The binder, an antibody Fv, covers a mostly helical surface of an anti-sigma factor antagonist from Anaerolineae, where hydrophobic side chains lie beside charged and polar ones. All structures and binding outcomes here come from computation, and none from measurement.

Target sequence: MSLEINPTEQIIKIAAISLKGRLDAFEAPALRKTCDEYIANGFDHFVFDLTDVAMIDSAGLAVLVSVLKRARQKNGDVRLVWPREEAASRILKLTKFDQVFVSIEKSEIVPKGF

Starting binder: VH: EVQLVESGGGLVKPGGSLKLSCTASGFTKGIYFDSWVRQTPEKRLEWVAFIWFNDITKYYPDTVKGRFTISRDNAENTLYLQMSSLKSEDTAIYYCARDDLNGNSYWGLGTTLTVSS VL: DIQMTQSPSSLSASLGGRVTITCKASQDVEKELAWYQHKPGKGPRLLIHYASELQPGIPSRFSGSGSGRDYSFSISNLEPEDVATYYCLQDLKGRSFGAGTKLELK

Predicted structure:
């Protein structure tokens, strides 16, 4: 009996996108465009760094959900670095985004394990 | 196997009220977005209520806003549509629909509402 | 509310042929645009989301494109199972269906 050896390689493309300021109806189209470009280039994992996001409204939340759906369909995911600003953090908690998105620390943007 | 089953349709006079129910079974625990969609006698589809996973974010078109209310009882796996001030234009087959985060869309077979004098 | 103007209202085409359906939104819907297939006695089936992204398990002969207010949907290599009514749906601000396009085979 001989040994059959069939190696494979898997590459996970992670887009880490740092956001600052307002994520609202006026700014949402720019974020969609950026995400479109990354998805078109084969990125299926996203980290949105919301540390310096001061305000987020329903249009901004909808962008995050839209990217999550698109990533999940490609066997990827979306994770968040939670906002430092209490107002933005409260909106995410009130809308139960902490139950949908995995929250990570900024130091965890680069995955440590499988 | 997942299943959505609507109930509560019937014949109602204009100005009346009715509550529809949709029982979900076979779904794993997860994040879902639920809707009520109606098909008119003219065979047009109209989204009449939408609720996010958070039970807080709800949307209605102007045609039903203020008259229809979507709600969900997660303990009973049941979606509701409370309808009031019914008009003949509300006559339709009413479907419940469920979307997950993976892009899957699940629909029931519908329950019929007729609004007639 | 955002109005979706879908055309044509009906199509007749031959097996193996190609059809194109269009939707125009009353305002920019930022590619939050889906295409559904609806057959009598069944619930609607999602084919395409985000204007052009095919759902898992949907054949590649279905396609979508567009941006802004203008979107199109095509079926190539038509098969008998494609007889249905097709709808666009915007999902940017609330939800709105187009009026539908009934596809028949000659």
């Amino acid at each position: 009996m001989s040994l059959e050896i069939n190696p494979t390689e898997q590459i996970i493309k992670i887009a880490a996108i740092s956001l600052k300021g307002r994520l609202d109806a006026f700014e949402a189209p720019a974020l969609r465009k950026t995400c479109d470009e990354y998805i078109a280039n084969g990125f299926d994992h996203f980290v949105f760094d919301l540390t310096d996001v001061a305000m987020i409204d329903s249009a901004g939340l909808a962008v995050l959900v839209s990217v999550l759906k698109r990533a999940r369909q490609k066997n990827g995911d979306v994770r968040l670095v939670w906002p430092r600003e209490e107002a933005a953090s409260r909106i995410l908690k009130l809308t139960k985004f902490d139950q949908v998105f995995v929250s990570i620390e900024k130091s965890e943007i680069v995955p440590k394990g499988f | 196997e997942v299943q959505l089953v609507e109930s509560g349709g019937g014949l109602v006079k204009p100005g009346g009220s009715l509550k529809l129910s949709c029982t979900a079974s076979g779904f794993t625990k997860g994040i879902y977005f639920d809707s009520w969609v109606r098909q008119t006698p003219e065979k047009r589809l109209e989204w009449v209520a939408f609720i996010w996973f958070n039970d807080i974010t709800k949307y209605y078109p102007d045609t039903v806003k203020g008259r229809f209310t979507i709600s969900r009882d997660n303990a009973e796996n049941t979606l509701y549509l409370q309808m009031s001030s019914l008009k003949s234009e509300d006559t339709a087959i009413y479907y419940c629909a469920r979307d997950d985060l993976n892009g899957n869309s699940y629909w029931g077979l519908g329950t019929t509402l007729t609004v007639s004098s | 509310d955002i109005q979706m103007t879908q055309s044509p209202s009906s199509l007749s085409a031959s097996l193996g042929g190609r059809v194109t359906i269009t939707c125009k939104a009353s305002q920019d819907v930022e590619k939050e645009l889906a295409w559904y297939q609806h057959k009598p006695g069944k619930g609607p089936r999602l084919l395409i989301h985000y204007a052009s992204e095919l759902q898992p398990g949907i054949p590649s002969r279905f396609s979508g494109s567009g941006s802004g207010r203008d979107y199109s949907f095509s079926i190539s290599n038509l098969e008998p199972e494609d007889v249905a009514t097709y709808y666009c749906l915007q999902d940017l601000k609330g939800r709105s269906f187009g009026a539908g396009t009934k596809l028949e085979l000659k």

Numbering runs sequentially along each chain, not by an antibody convention. Each mutant is compared with the baseline, the best design so far.

## Heavy-chain Leu101→Ile

Q: Heavy-chain Leu101, in CDR-H3, rests against target Leu68. Does Leu101→Ile strengthen, weaken or preserve predicted binding?

A: It preserves it, and the baseline stays. Isoleucine keeps the Leu68 contact and also reaches Lys69. The site seems to accept either hydrophobic shape.

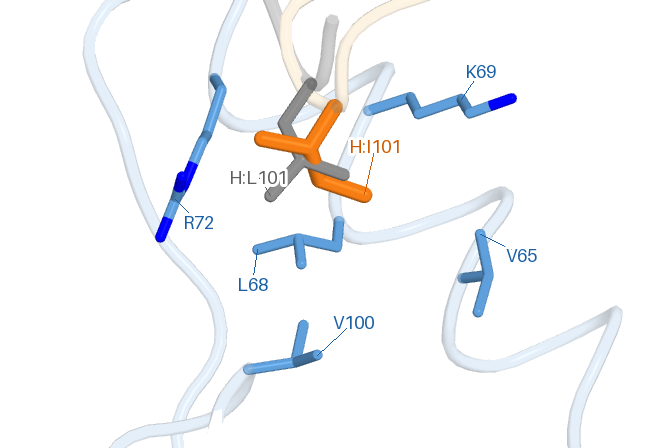
Heavy-chain Leu101→Ile near Leu68 and Lys69, with the old side chain gray, the new one orange and target residues blue. Dashes in these pictures mark polar contacts in a single prediction; the text goes by what most predictions agree on, which may be fewer bonds.

## Light-chain Lys31→His

Q: Light-chain Lys31, in CDR-L1, forms a salt bridge with target Asp36. Lys31→His: keep or toss?

A: Either, since predicted binding is essentially unaffected; lysine stays. Histidine only grazes Asp36, which suggests that this bridge is dispensable by itself.

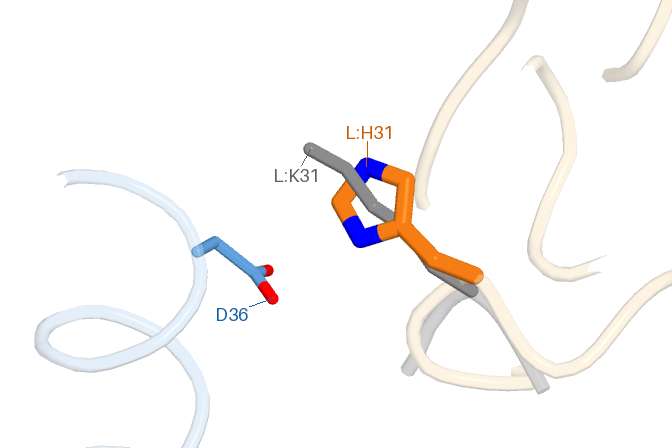
Light-chain Lys31→His beside target Asp36.

## Light-chain Lys93→Ser

Q: Light-chain Lys93, in CDR-L3, has no lasting contact with the target. Would Lys93→Ser bind better or worse than the baseline?

A: Better, in the prediction, and this mutant becomes the baseline. Serine makes no steady contact either, so contacts do not explain the gain. Removing a positive charge may suit a target surface rich in arginine and lysine.

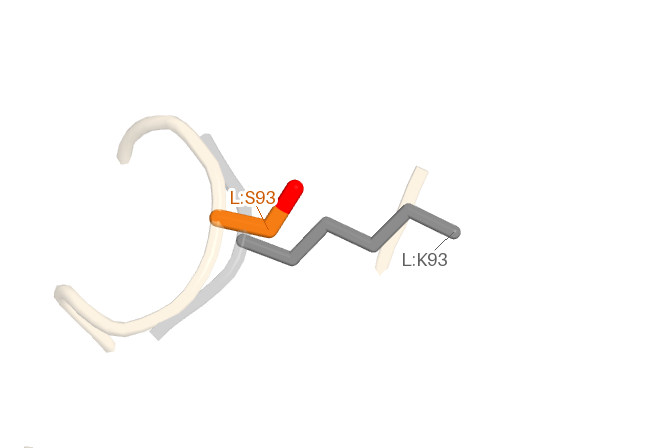
Light-chain Lys93→Ser, with no target residue close enough to draw.

## Light-chain Leu92→Phe

Q: Neighboring light-chain Leu92 just brushes target Arg32. What is the best estimate for Leu92→Phe?

A: Binding is preserved, by this estimate, and leucine stays. The ring hardly touches Arg32 either, apparently adding little. Elsewhere, heavy-chain Leu101 picks up a contact with Arg72.

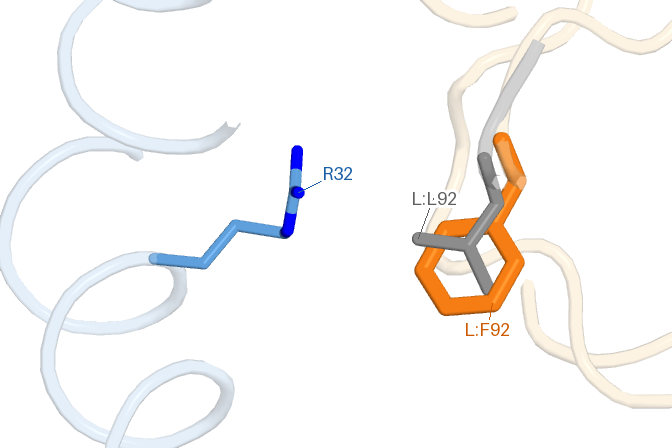
Light-chain Leu92→Phe near target Arg32.

## Heavy-chain Leu101→Phe

Q: In the current baseline, heavy-chain Leu101 lies against target Leu68 and Lys69. Is Leu101→Phe one to keep or toss?

A: Either; computed binding is about level, so leucine remains. Phenylalanine extends the contact to Val65 and Val100, and heavy-chain Ile31 reaches Gln99. Touching more of the target does not necessarily bring a predicted gain.

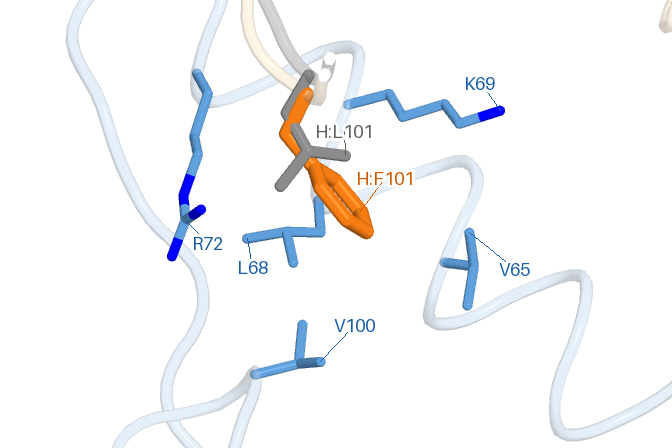
Heavy-chain Leu101→Phe among target Val65, Leu68, Lys69 and Val100.

## Heavy-chain Phe33→Asp

Q: Heavy-chain Phe33, in CDR-H1, sits against target Val65 and Lys69. Would Phe33→Asp bind better or worse?

A: It is predicted to bind better, and joins light-chain Ser93 in the baseline. Aspartate forms a salt bridge with Lys69, probably serving that charged side chain better than a nonpolar ring can.

The surroundings shift too. Heavy-chain Ile31 gains Gln99, heavy-chain Leu101 trades Lys69 for Val100, and heavy-chain Asn102 gains a backbone hydrogen bond to Gln73. Packing is lost between heavy-chain Trp52 and Val65, and between light-chain His49 and Gln73.

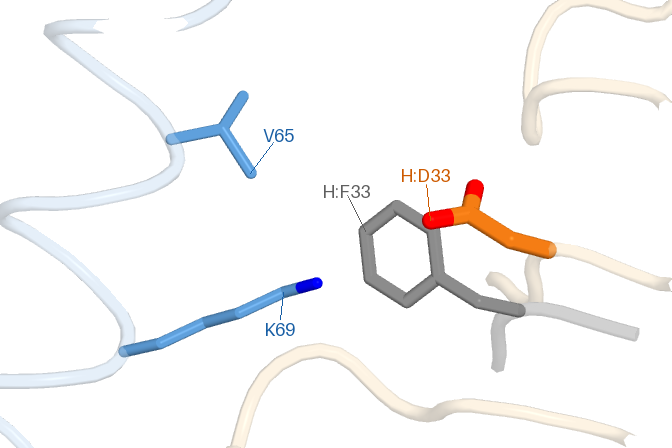
Heavy-chain Phe33→Asp beside target Val65 and Lys69.

## Light-chain Leu92→Trp

Q: Light-chain Leu92 still only skims target Arg32. Does Leu92→Trp strengthen, weaken or preserve binding?

A: It weakens it, by this estimate, and is dropped. Tryptophan does lie against Arg32, but light-chain Glu30 loses its packing and salt bridge there. Heavy-chain Trp52 regains Val65 and heavy-chain Asp55 pairs with Lys96, without making up the difference. Tryptophan, bulkier than the tolerated phenylalanine, may displace a more useful partner of Arg32.

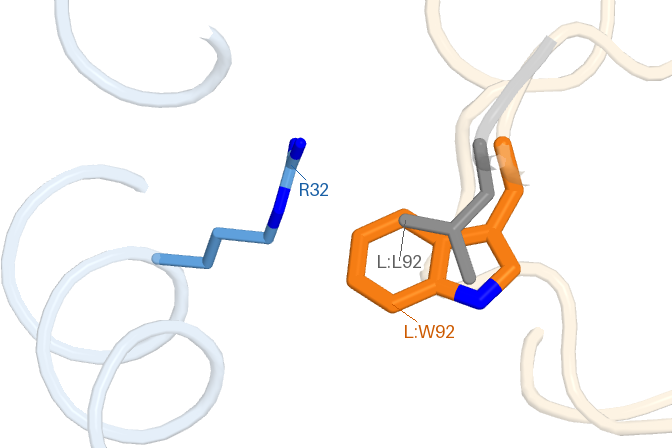
Light-chain Leu92→Trp beside target Arg32.

## Light-chain Gln55→Ser

Q: Light-chain Gln55, in CDR-L2, hydrogen-bonds to target Gln73. Gln55→Ser: keep or toss?

A: Toss; modelled binding worsens. Serine hardly reaches Gln73 and is probably too short to replace the bond. The backbone of light-chain Leu54 bonds to Gln73, but that of heavy-chain Asn102 lets go. Light-chain Glu53 also loses its salt bridge to Arg70, and heavy-chain Ile31 leaves Gln99.

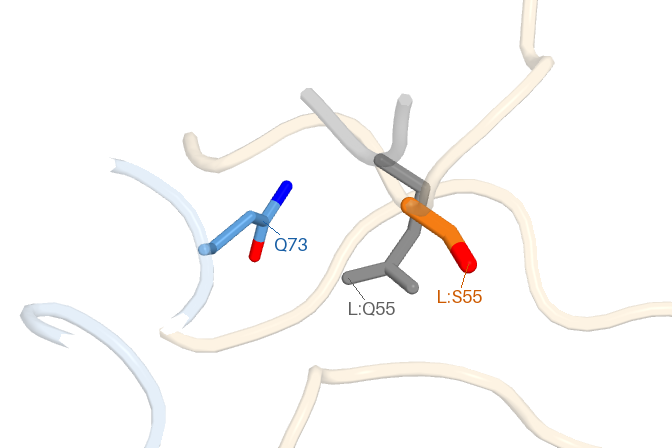
Light-chain Gln55→Ser near target Gln73.

## Light-chain Lys31→Phe

Q: Light-chain Lys31 still pairs with target Asp36. Would Lys31→Phe bind better or worse than the baseline?

A: Worse, as computed, so lysine stays. Phenylalanine scarcely meets Asp36, although heavy-chain Asp55 gains a salt bridge to Lys96. Histidine gives up the same Asp36 bridge at no evident cost in an earlier baseline, so that loss is an incomplete explanation. A wholly nonpolar ring may suit this charged neighborhood less well.

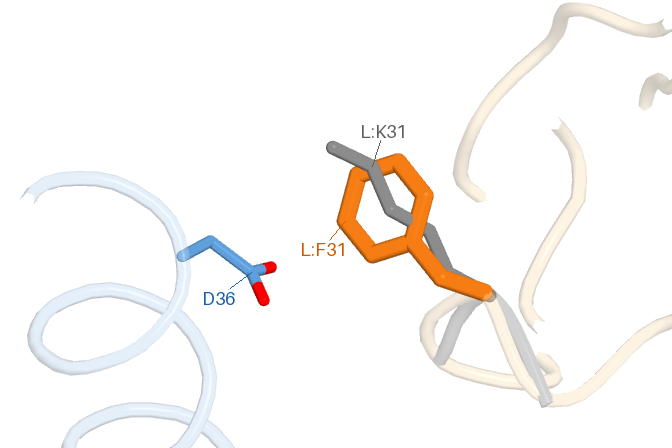
Light-chain Lys31→Phe beside target Asp36.

## Light-chain Tyr50→Asp

Q: Light-chain Tyr50, in CDR-L2, hydrogen-bonds to target Asp36 and nestles against both Asp36 and Arg70. What is the estimate for Tyr50→Asp?

A: Predicted binding weakens, and tyrosine stays. Aspartate touches Arg70 and forms a salt bridge with it, but abandons Asp36, which it may repel. The bridge from light-chain Lys31 to Asp36 and the backbone bond from heavy-chain Asn102 to Gln73 both disappear, as does light-chain Glu30's packing against Arg32. Restored packing at Val65 and Gln73 seems insufficient to compensate.

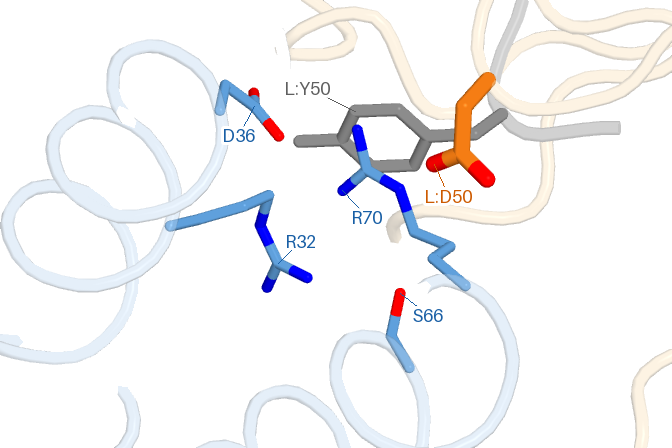
Light-chain Tyr50→Asp among target Arg32, Asp36, Ser66 and Arg70.

## Light-chain Tyr50→Leu

Q: With light-chain Tyr50 spanning target Asp36 and Arg70, is Tyr50→Leu one to keep or toss?

A: Toss; predicted binding worsens sharply. Leucine touches only Arg70, and the same Lys31 and Asn102 bonds vanish. Heavy-chain Phe53 also leaves Lys96, while heavy-chain Trp52 regains Val65. Unable to form side-chain hydrogen bonds, leucine probably leaves the charges on either side poorly satisfied.

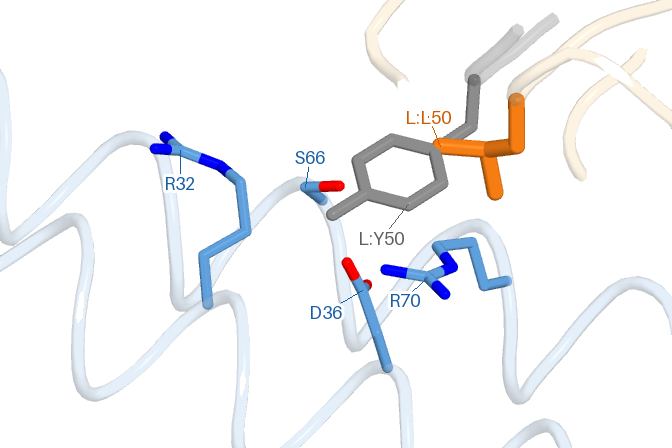
Light-chain Tyr50→Leu near target Asp36 and Arg70.

## Heavy-chain Phe53→Leu

Q: Heavy-chain Phe53, in CDR-H2, leans on target Lys96, Phe97 and Val100. Would Phe53→Leu bind better or worse?

A: Neither; the prediction is about the same, and phenylalanine stays. Leucine keeps Phe97 and exchanges the other partners for Val65. This patch seems to need a hydrophobic side chain more than a ring as such.

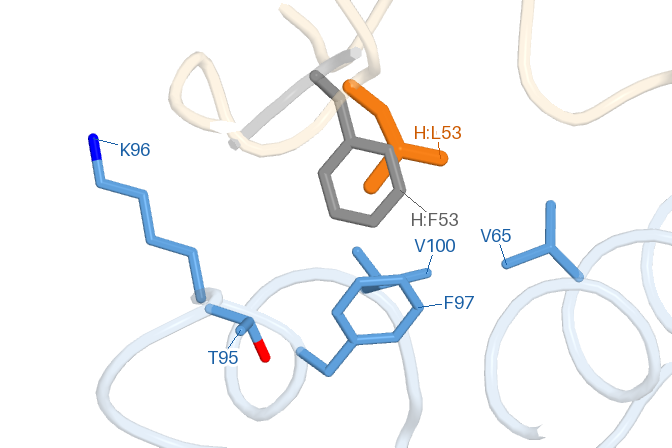
Heavy-chain Phe53→Leu among target Val65, Lys96, Phe97 and Val100.

## Heavy-chain Asn102→Asp

Q: Heavy-chain Asn102, in CDR-H3, hydrogen-bonds to target Arg72 and makes a backbone bond to Gln73. Does Asn102→Asp strengthen, weaken or preserve binding?

A: It preserves it, by this estimate, and the baseline holds. The Gln73 bond survives, and the Arg72 link becomes a salt bridge. The cost of stripping water from the new charge may offset the added attraction.

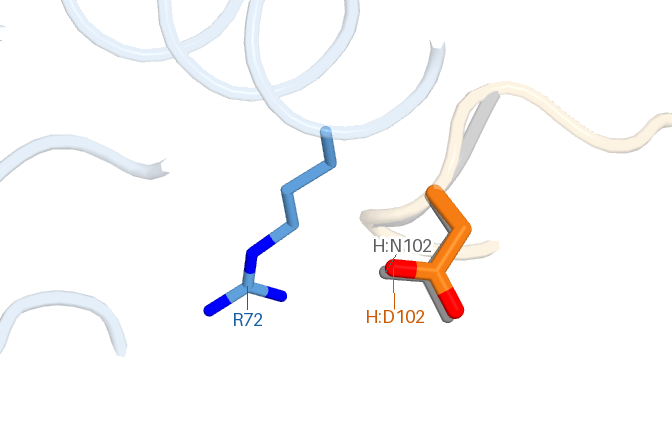
Heavy-chain Asn102→Asp beside target Arg72.

## Heavy-chain Asp100→Ser

Q: Heavy-chain Asp100, in the same loop, makes only glancing contact with target Lys69. Asp100→Ser: keep or toss?

A: Either; expected binding is much the same, and aspartate remains. Serine is equally marginal at Lys69, and heavy-chain Phe53 loses its Lys96 contact. This acid appears to contribute little.

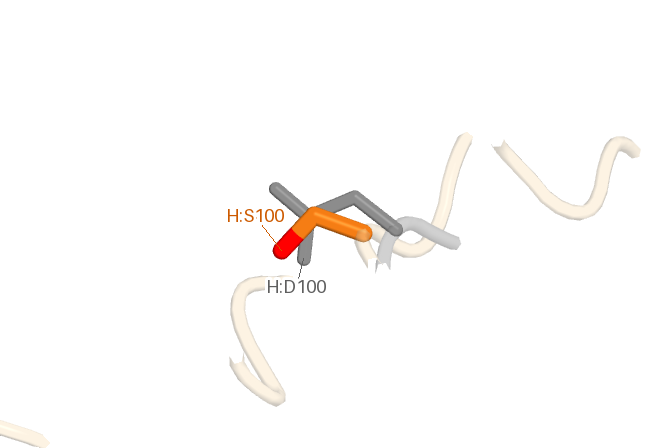
Heavy-chain Asp100→Ser, with no target residue near enough to draw.

## Heavy-chain Leu101→Asp

Q: Heavy-chain Leu101 now rests on target Leu68 and Val100. Would Leu101→Asp bind better or worse than the baseline?

A: Worse, in the prediction, so leucine stays. Aspartate forms a salt bridge with Arg72, and heavy-chain Asn102 settles against that arginine, but the hydrophobic contacts are gone. Since isoleucine and phenylalanine are both tolerated, covering Leu68 likely matters more than gaining a charge pair.

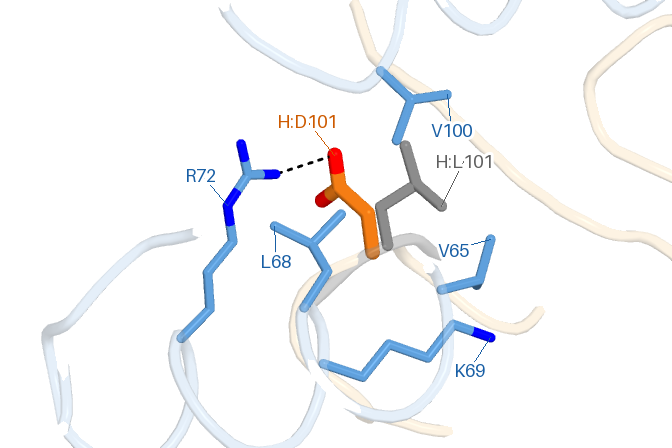
Heavy-chain Leu101→Asp near target Leu68, Arg72 and Val100.

## Light-chain Tyr50→Gln

Q: Light-chain Tyr50 still bonds to target Asp36 and lies along Arg70. What is the best estimate for Tyr50→Gln?

A: Binding weakens, by this estimate, and the change is dropped. Glutamine touches Arg70 and hydrogen-bonds to it and Ser66, while light-chain Glu32 loses its own Ser66 bond. As with aspartate and leucine, the direct Asp36 contact, the light-chain Lys31 bridge and the heavy-chain Asn102 backbone bond all go. Tyrosine thus seems to support a wider network that new bonds to Arg70 cannot replace.

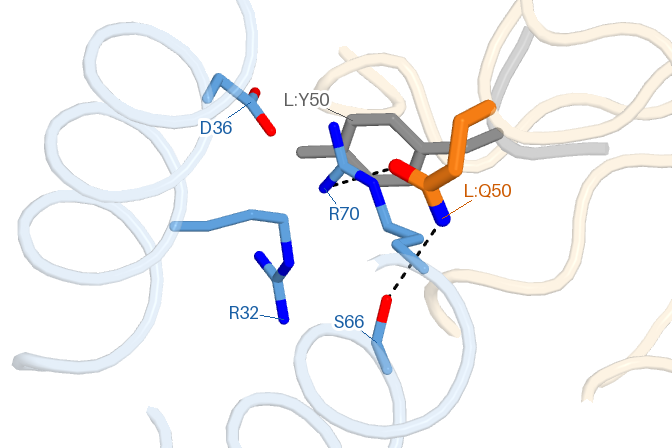
Light-chain Tyr50→Gln near target Asp36, Ser66 and Arg70.

## The resulting design

The best design carries light-chain Lys93→Ser and heavy-chain Phe33→Asp. It is predicted to bind far better than the starting binder, with a confidently modelled interface.

Its sequence: VH: EVQLVESGGGLVKPGGSLKLSCTASGFTKGIYDDSWVRQTPEKRLEWVAFIWFNDITKYYPDTVKGRFTISRDNAENTLYLQMSSLKSEDTAIYYCARDDLNGNSYWGLGTTLTVSS VL: DIQMTQSPSSLSASLGGRVTITCKASQDVEKELAWYQHKPGKGPRLLIHYASELQPGIPSRFSGSGSGRDYSFSISNLEPEDVATYYCLQDLSGRSFGAGTKLELK

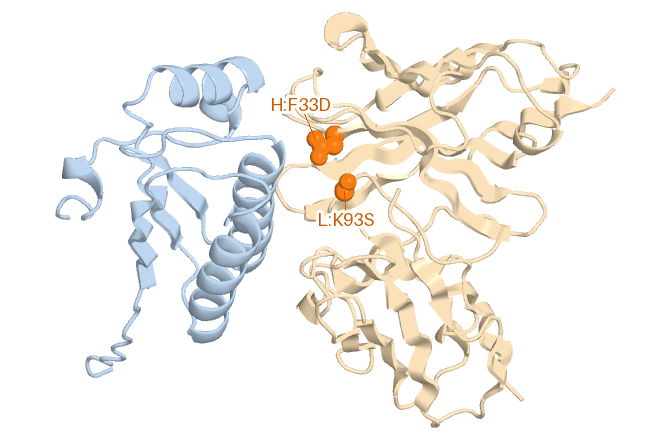
The whole final complex, with the target pale blue, the binder pale orange and the side chains that differ from the start as orange spheres.

## What this target wants

On the heavy chain, the predictions favor hydrophobic side chains at 101 and 53, facing target Leu68, Phe97 and Val100, with some freedom of shape. They favor aspartate at 33, paired with Lys69, and accept asparagine or aspartate at 102, facing Arg72. Heavy-chain Ile31, Trp52 and Asn54 add packing, though alternatives are untested.

On the light chain, they favor tyrosine at 50, spanning target Asp36 and Arg70, a polar side chain at 55 long enough to reach Gln73, lysine or histidine at 31, and serine over lysine at 93. The acids at 30, 32 and 53, also unvaried, pair with Arg32 and Arg70.

The predictions argue against tryptophan at light-chain 92, phenylalanine at light-chain 31, and aspartate at light-chain 50 or heavy-chain 101. A new salt bridge is no guarantee of better predicted binding: what the old side chain provides, and what its neighbors stand to lose, matter as well.